Interviewer: The target is the MATH domain of TNF receptor-associated factor 6 from Cercocebus atys. The site spans several strands and neighbouring loops, and the binder is a nanobody.

The target sequence is: NGIYIWKIGNFGMHLKCQEEEKPVVIHSPGFYTGKPGYKLCMRLHLQLPTAQRCANYISLFVHTMQGEYDSHLPWPFQGTIRLTILDQSEAPVRQNHEEIMDAKPDLLAFQRPTIPRNPKGFGYVTFMHLEALRQRTFIKDDTLLVRCEV

The starting nanobody is: EVQLLESGGGEVQPGGSLRLSCAASGFTFSRAQMSWYRQAPGKQREWVSYIDNKGITNYAESVKGRFTISRDNAKNTLYLQMSSLRAEDTAVYYCAKDKFDGGLGLDGDGPGVWGQGTLVTVKP

Co-folded model of the target and the binder:
């Protein structure tokens, strides 16, 4: 399985932006699910208090990207994607926030992209409420860890 | 077949209360993300309240403190308890289900399934 851990530093600054009702949209670097493998990236939003049903949630989406191995891979992308915000407290009391989704091959989000990053992403519009983020050690040393496992 | 059937609408005086119900069938209700929307005469449909599959709720600013969304997973029913009703709350209220379970979706997605609506009239 391909595992990528996205380290988002200066997370306190992003939280302040959200509290000041400034948009927070962050993209991860591209990463490969293997060699050979698909190239993906993640997109994280700290949804504003005015974002209707998504208000004060973290949204988390996965985008397919043009990668070195694309001509040798099956398309549309299929498989299970595990998305996790890691609880950075000491074991054994850790409780990660995790969701598991299956790719949906009929969506444009999972097609082979014709530009460097697929403009359509799929994931969780309501991944994790910001209040839940404050209840454990999800943020440590001003850093949030987001894991994608394919 | 996914079906959503609202009930509980009616006529009420300002300051009054009503409880709306939405009977759901054709899907695993406990996994679904559910909303109430409303549409006043001559206006666009607007979001009112949301409850995710874990029971976390959100409310439109105009209804905070007056409306309470809840769910009964054993009865496959979504509720909207409305209190301190005002003339501007007059609308057809719709129960809605997100297209995907568990909070999944595309950025900007709206609901996938709508009920027929139930009319709430708050007399002047």
């Amino acid at each position: 399985n391909g595992i990528y851990i996205w380290k988002i530093g200066n997370f306190g600054m992003h939280l302040k932006c959200q509290e000041e009702e400034k948009p927070v949209v962050i993209h991860s670097p591209g990463f490969y699910t293997g060699k050979p493998g698909y190239k993906l990236c993640m997109r994280l939003h700290l949804q504003l208090p005015t974002a209707q049903r998504c208000a004060n949630y973290i949204s988390l989406f996965v985008h397919t990207m043009q990668g070195e191995y694309d001509s040798h891979l099956p398309w549309p992308f299929q498989g299970t994607i595990r998305l996790t915000i890691l609880d950075q407290s000491e074991a054994p009391v850790r409780q990660n926030h995790e969701e598991i989704m299956d790719a949906k091959p009929d969506l444009l989000a999972f097609q082979r992209p014709t530009i460097p990053r697929n403009p359509k992403g799929f994931g969780y519009v309501t991944f994790m409420h910001l209040e839940a983020l404050r209840q454990r050690t999800f943020i440590k040393d001003d850093t949030l860890l987001v894991r994608c496992e394919v | 077949e996914v079906q959503l059937l609202e009930s509980g609408g009616g006529e009420v005086q300002p300051g009054g209360s009503l409880r709306l119900s939405c009977a759901a069938s054709g899907f695993t209700f406990s996994r679904a993300q559910m909303s109430w929307y409303r549409q006043a005469p001559g206006k666009q449909r607007e979001w009112v309240s949301y409850i995710d599959n874990k029971g976390i709720t959100n409310y439109a600013e105009s209804v905070k403190g007056r409306f309470t969304i809840s769910r009964d997973n054993a009865k496959n029913t979504l509720y909207l308890q409305m209190s301190s009703l005002r003339a501007e709350d007059t609308a057809v209220y719709y129960c809605a289900k997100d297209k995907f379970d568990g909070g999944l979706g595309l950025d900007g997605d709206g609901p996938g399934v709508w009920g027929q609506g139930t009319l709430v009239t708050v007399k002047p």

How should we read the comparisons?

Designer: Every structure and outcome here is computed, and none is measured. Each round tests a substitution against the incumbent, the best design so far. Numbering is sequential along each chain.

Interviewer: The first round is Gly102Lys in CDR3, where glycine grazes target Tyr124. True or false: binding changes very little.

Designer: True, in the prediction, so the incumbent stays. Lysine only brushes target Glu99, Tyr124 and Thr126, perhaps too lightly to matter.

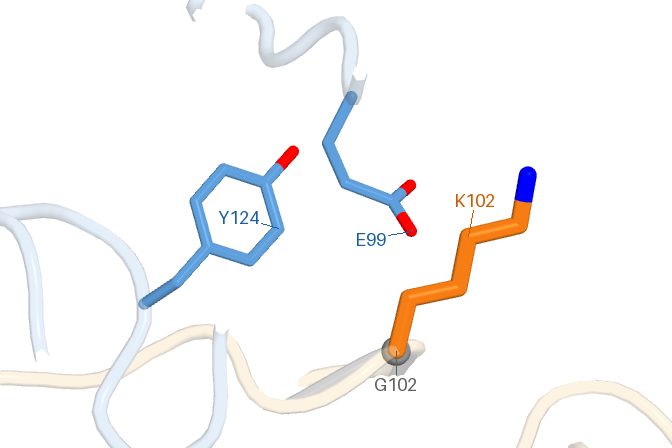
Gly102Lys near target Glu99 and Tyr124, with the old side chain gray, the new orange and target residues blue. Throughout, dashed lines are the polar contacts of just the one model drawn; a bond that most other predictions lack is treated as absent in the text.

Interviewer: CDR3's Gly105 makes a backbone hydrogen bond with target Gly123. How does Gly105Ser compare?

Designer: Its predicted affinity closely matches the incumbent's, and glycine stays. Serine keeps the bond and meets target Val125, but binder Asp107 leaves target Phe61, so gains and losses may cancel.

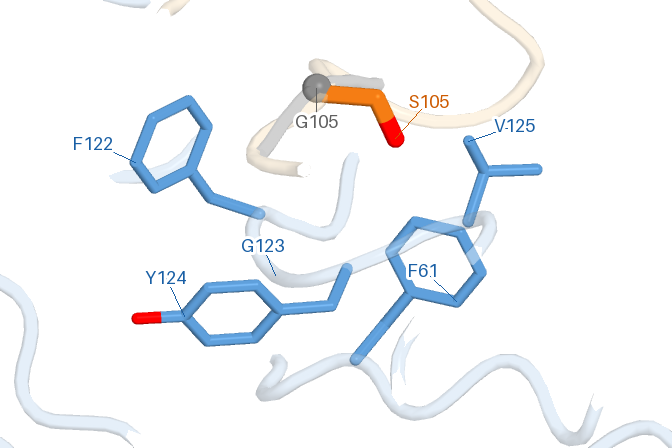
Gly105Ser beside target Phe61, Gly123 and Val125.

Interviewer: CDR3's Phe100 rests against target Lys104 and Phe122. Does Phe100Val make a better or worse binder?

Designer: A far worse one, as modelled. Valine loses target Phe122 and hardly reaches Lys104, while binder Gly103 loses its backbone bond to target Val125. The ring probably braces the loop.

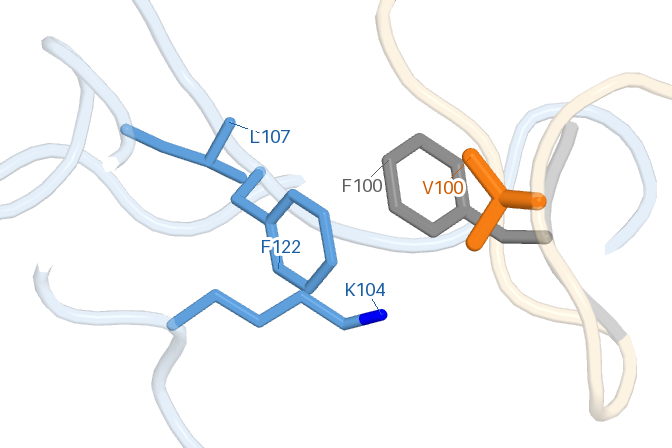
Phe100Val with target Lys104, Leu107 and Phe122.

Interviewer: Would Phe100Ile, replacing that same ring, leave binding unaffected?

Designer: No, predicted binding drops. Isoleucine reaches both target residues, but binder Leu106 loses target Phe122. A branched hydrophobic group seems a poor substitute for a flat ring.

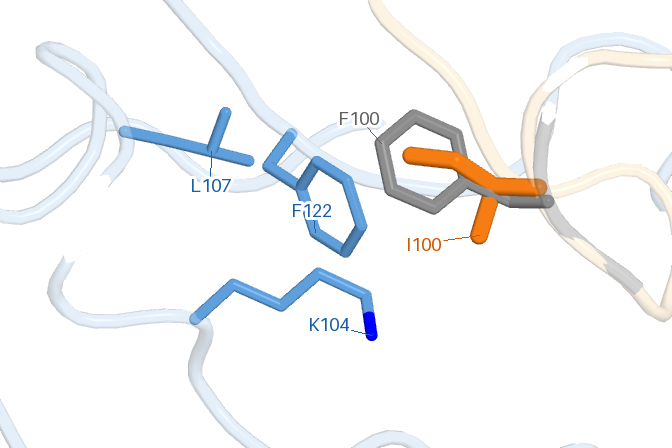
Phe100Ile with target Lys104, Leu107 and Phe122.

Interviewer: True or false: Phe100Trp, at the same spot, changes little.

Designer: True, as computed. Tryptophan holds target Lys104 and Phe122 and adds Leu107, which fits an aromatic preference without reward for extra size. Phenylalanine stays.

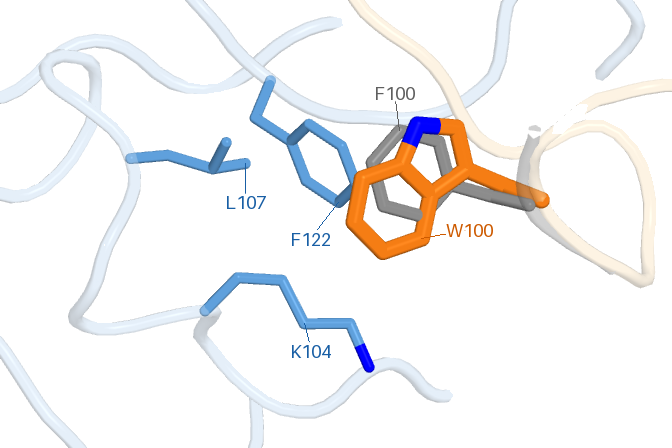
Phe100Trp with target Lys104, Leu107 and Phe122.

Interviewer: How does Gly105Ile fare, at the glycine bonded to target Gly123?

Designer: It falls short in predicted affinity. Isoleucine keeps the bond and contacts target Val125, but binder Gly103 loses its backbone bond, and binder Phe100 and Leu104 leave target Phe122. Bulk probably distorts the loop.

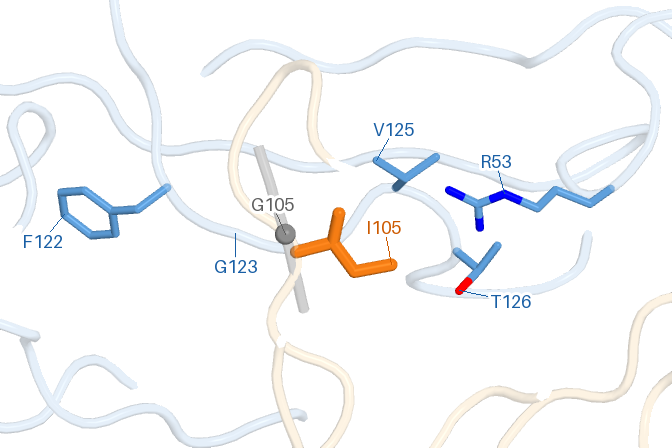
Gly105Ile among target Phe122, Gly123 and Val125.

Interviewer: CDR1's Gln33 just skims target Thr126. Is Gln33Asn better or worse?

Designer: Slightly better in the prediction, and it becomes the incumbent. The shorter amide also just skims that threonine, so the contacts don't explain the gain.

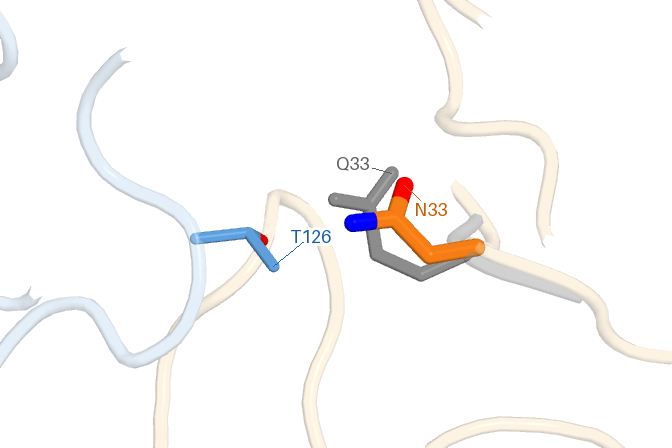
Gln33Asn beside target Thr126.

Interviewer: With binder Asn33 in place, would Gly105Ser, at the backbone partner of target Gly123, leave binding unaffected?

Designer: No, this time it is expected to drop. Serine again keeps the bond and meets target Val125, but binder Tyr50 loses its hydrogen bond to target Thr126. Binder Asp107 also shifts its packing from target Arg43 and Phe61 toward Lys120, possibly a poor trade.

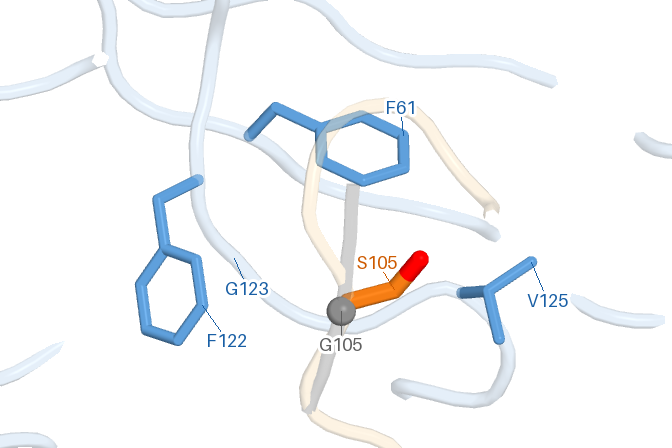
Gly105Ser near target Phe61, Gly123 and Val125.

Interviewer: CDR3's Asp109 hydrogen-bonds through its backbone to target Arg53. True or false: Asp109Trp changes little.

Designer: False; modelled binding deteriorates. Tryptophan keeps the bond and lies against target Arg53 and Val125, but binder Asp107 loses packing against target Arg43 and Phe61. The large ring may displace this stretch of loop.

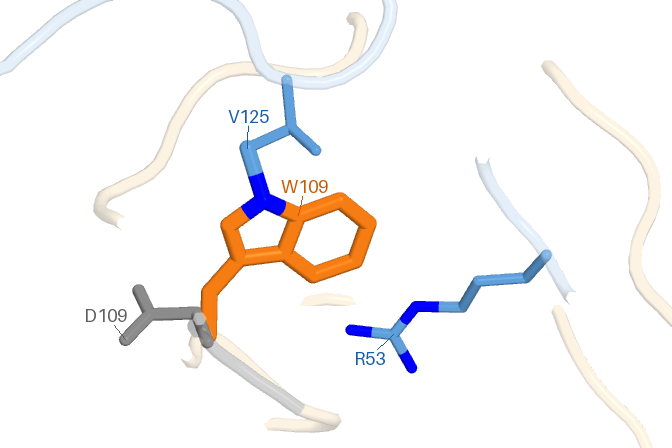
Asp109Trp with target Arg53 and Val125.

Interviewer: CDR3's Leu106 leans on target Phe122. How does Leu106Ala compare?

Designer: It slightly outperforms the incumbent in predicted affinity and is carried forward. Alanine only grazes target Phe61, Gly121, Phe122 and Val125. A smaller side chain may let the loop settle more easily.

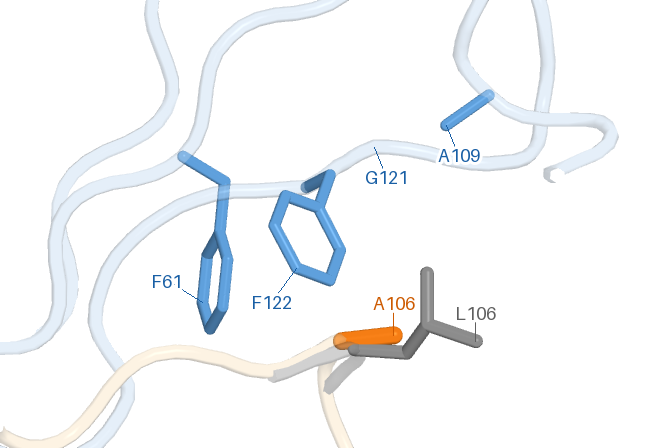
Leu106Ala near target Phe61, Gly121 and Phe122.

Interviewer: CDR3's Gly103 pairs backbone to backbone with target Val125. Is Gly103Leu better or worse?

Designer: Far worse, as computed. That bond disappears, and the new leucine takes over binder Leu104's place against target Met101, Phe122 and Tyr124. Binder Leu104 now bonds to target Gly123, suggesting that the loop slips out of register.

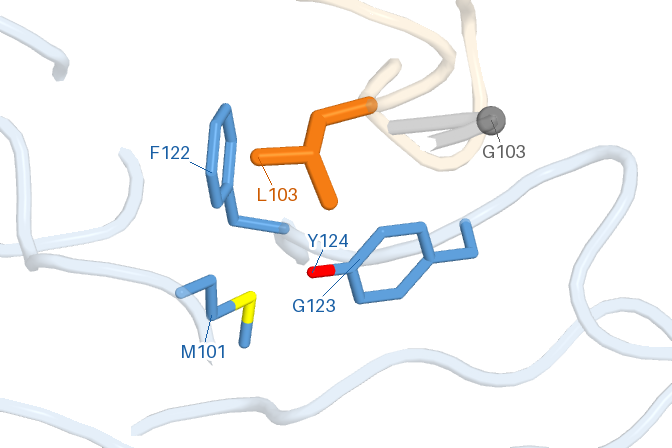
Gly103Leu, with the old binder laid onto the new pose, by target Met101, Phe122 and Tyr124.

Interviewer: Binder Gly102 now lightly touches target Tyr124 and Thr126. Would Gly102Lys leave this incumbent's binding unaffected?

Designer: No, predicted binding rises, and lysine is kept. It only brushes target Glu99 and Tyr124. Attraction to the glutamate may help, but the contacts don't explain why the benefit appears only alongside binder Asn33 and Ala106.

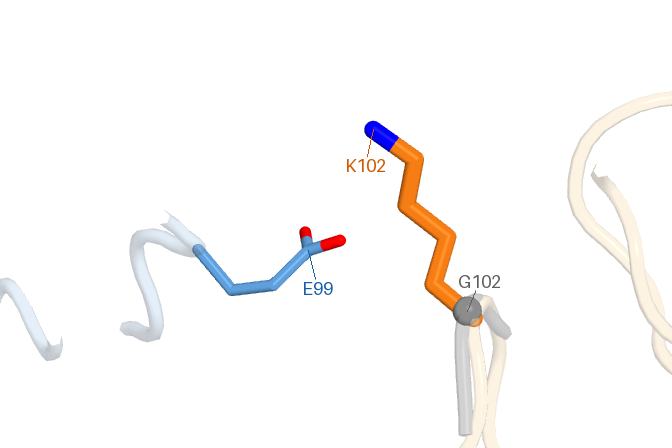
Gly102Lys near target Glu99.

Interviewer: Binder Ala106 sits loosely by target Phe61, Gly121, Phe122 and Val125. True or false: reverting with Ala106Leu changes little.

Designer: Probably false; modelled binding seems to deteriorate, so alanine stays. Leucine regains target Phe122, while binder Tyr50 loses its bond to target Thr126. This tentatively supports a small residue here.

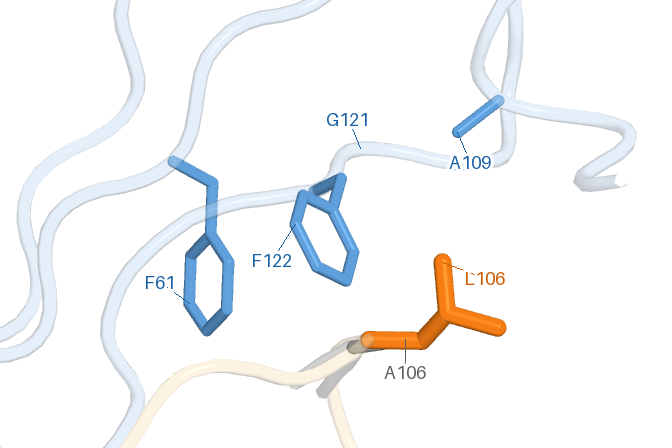
Ala106Leu near target Phe61, Gly121 and Phe122.

Interviewer: How does Gly103Thr fare, at the backbone partner of target Val125?

Designer: It falls far short in predicted affinity. Threonine keeps that bond, contacts target Tyr124 and bonds to the backbone of target Thr126. However, binder Asn33 loses a hydrogen bond it now makes to Thr126 in the incumbent. The loop may need glycine's small size or flexibility.

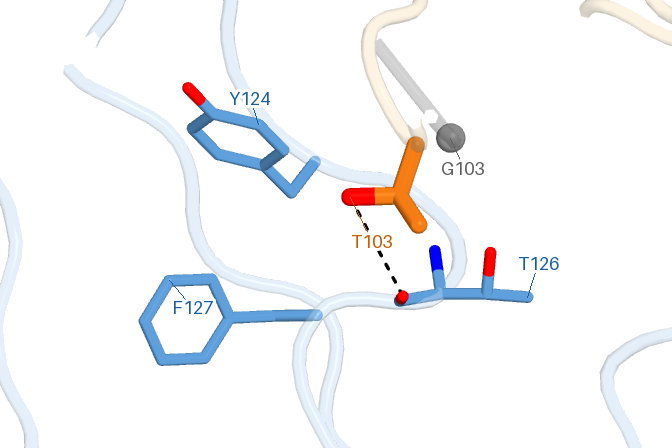
Gly103Thr with target Tyr124, Thr126 and Phe127.

Interviewer: Is Asp109Gln better or worse, where the binder's backbone bonds to target Arg53?

Designer: Neither; predicted binding stays comparable, and aspartate remains. Glutamine preserves the backbone bond, so the charge appears dispensable.

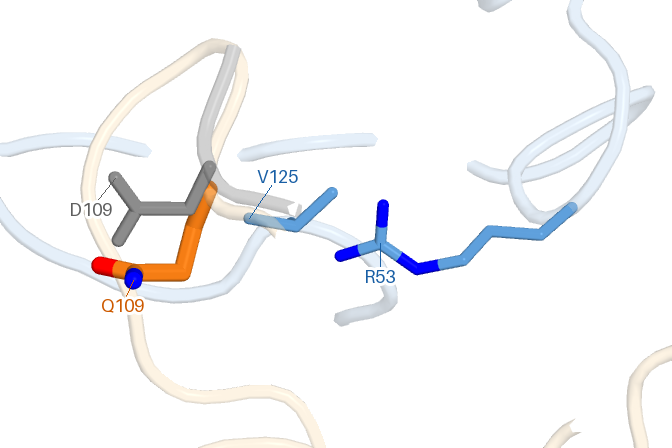
Asp109Gln with target Arg53 and Val125.

Interviewer: CDR2's Lys54 forms a salt bridge with target Glu99. Would Lys54His leave binding unaffected?

Designer: No, it is expected to drop. Histidine finds no stable target contact. Being shorter and mostly uncharged, it probably cannot replace the bridge.

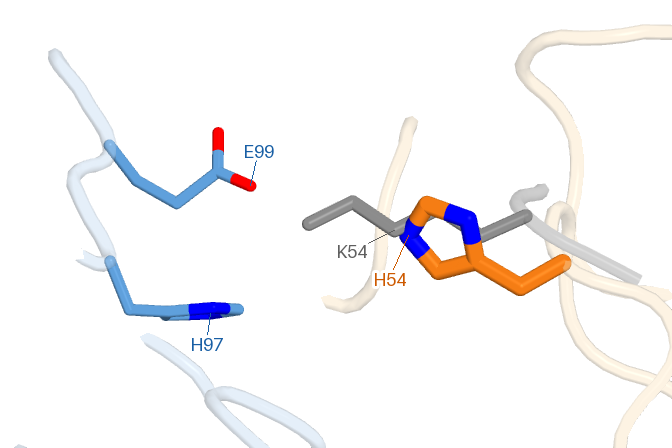
Lys54His near target His97 and Glu99.

Interviewer: CDR3's Asp98 forms a salt bridge with target Arg53. True or false: Asp98Trp changes little.

Designer: False; computed binding deteriorates sharply. Tryptophan lies against the arginine but cannot balance its charge, and binder Ile56 loses target His129. Both the missing charge and the added bulk may contribute.

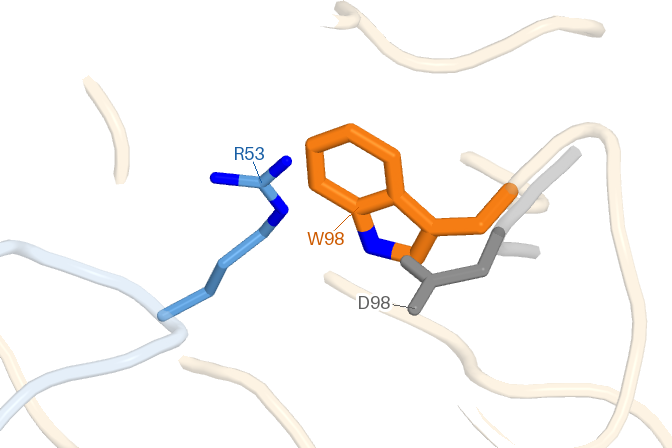
Asp98Trp beside target Arg53.

Interviewer: How does Gly103Met compare, again at the glycine paired with target Val125?

Designer: Its predicted affinity is far below the incumbent's. Methionine keeps the pairing and contacts target Glu99 and Thr126, but binder Asn33 and Asp52 lose their hydrogen bonds to target Thr126 and Tyr57, respectively. Making room for a side chain here seems to disturb the wider interface.

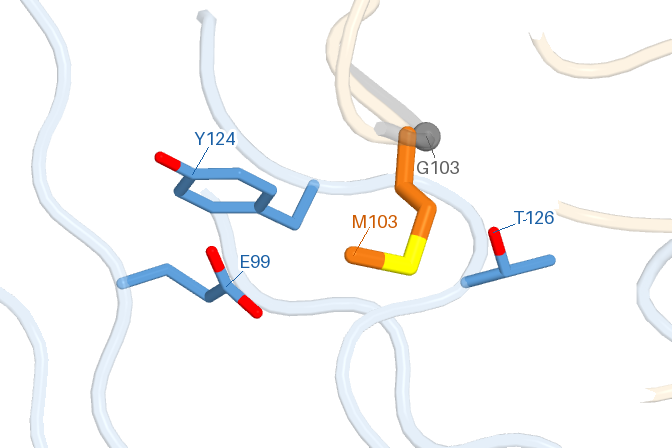
Gly103Met with target Glu99, Tyr124 and Thr126.

Interviewer: Which design is best overall?

Designer: Gln33Asn + Gly102Lys + Leu106Ala, which is predicted to bind far better than the start, with a confidently modelled interface.

Its sequence is: EVQLLESGGGEVQPGGSLRLSCAASGFTFSRANMSWYRQAPGKQREWVSYIDNKGITNYAESVKGRFTISRDNAKNTLYLQMSSLRAEDTAVYYCAKDKFDKGLGADGDGPGVWGQGTLVTVKP

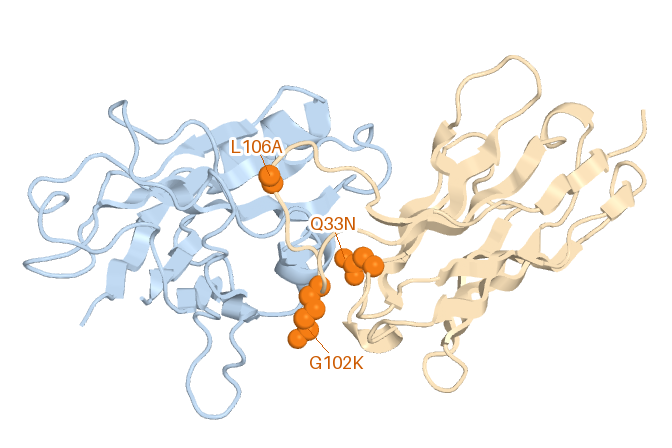
The final complex, with the target pale blue, the binder pale orange and the substituted side chains as orange spheres.

Interviewer: What does this target want from a binder?

Designer: The predictions favor a CDR3 whose backbone pairs with target Val125 and Gly123 through binder Gly103 and Gly105. Around that pairing, an aromatic residue at binder position 100 covers target Phe122, and binder Leu104 rests on target Met101, Phe122 and Tyr124.

They also favor complementary charges: binder Asp98 with target Arg53, and binder Lys54 with target Glu99. Binder Asp107 bridges to target Arg43, and binder Trp47, Tyr50, Asp52, Ile56 and Asn58 extend the interface, though no round varies these or Leu104.

The predicted gains come at lightly contacting binder positions: asparagine at 33, alanine at 106 and, with those present, lysine at 102. Avoid side chains at 103, bulk at 105 or 109, aliphatic replacements at 100 and substitutions that remove the charges at 54 or 98. Extra contacts at one position often come at the expense of others.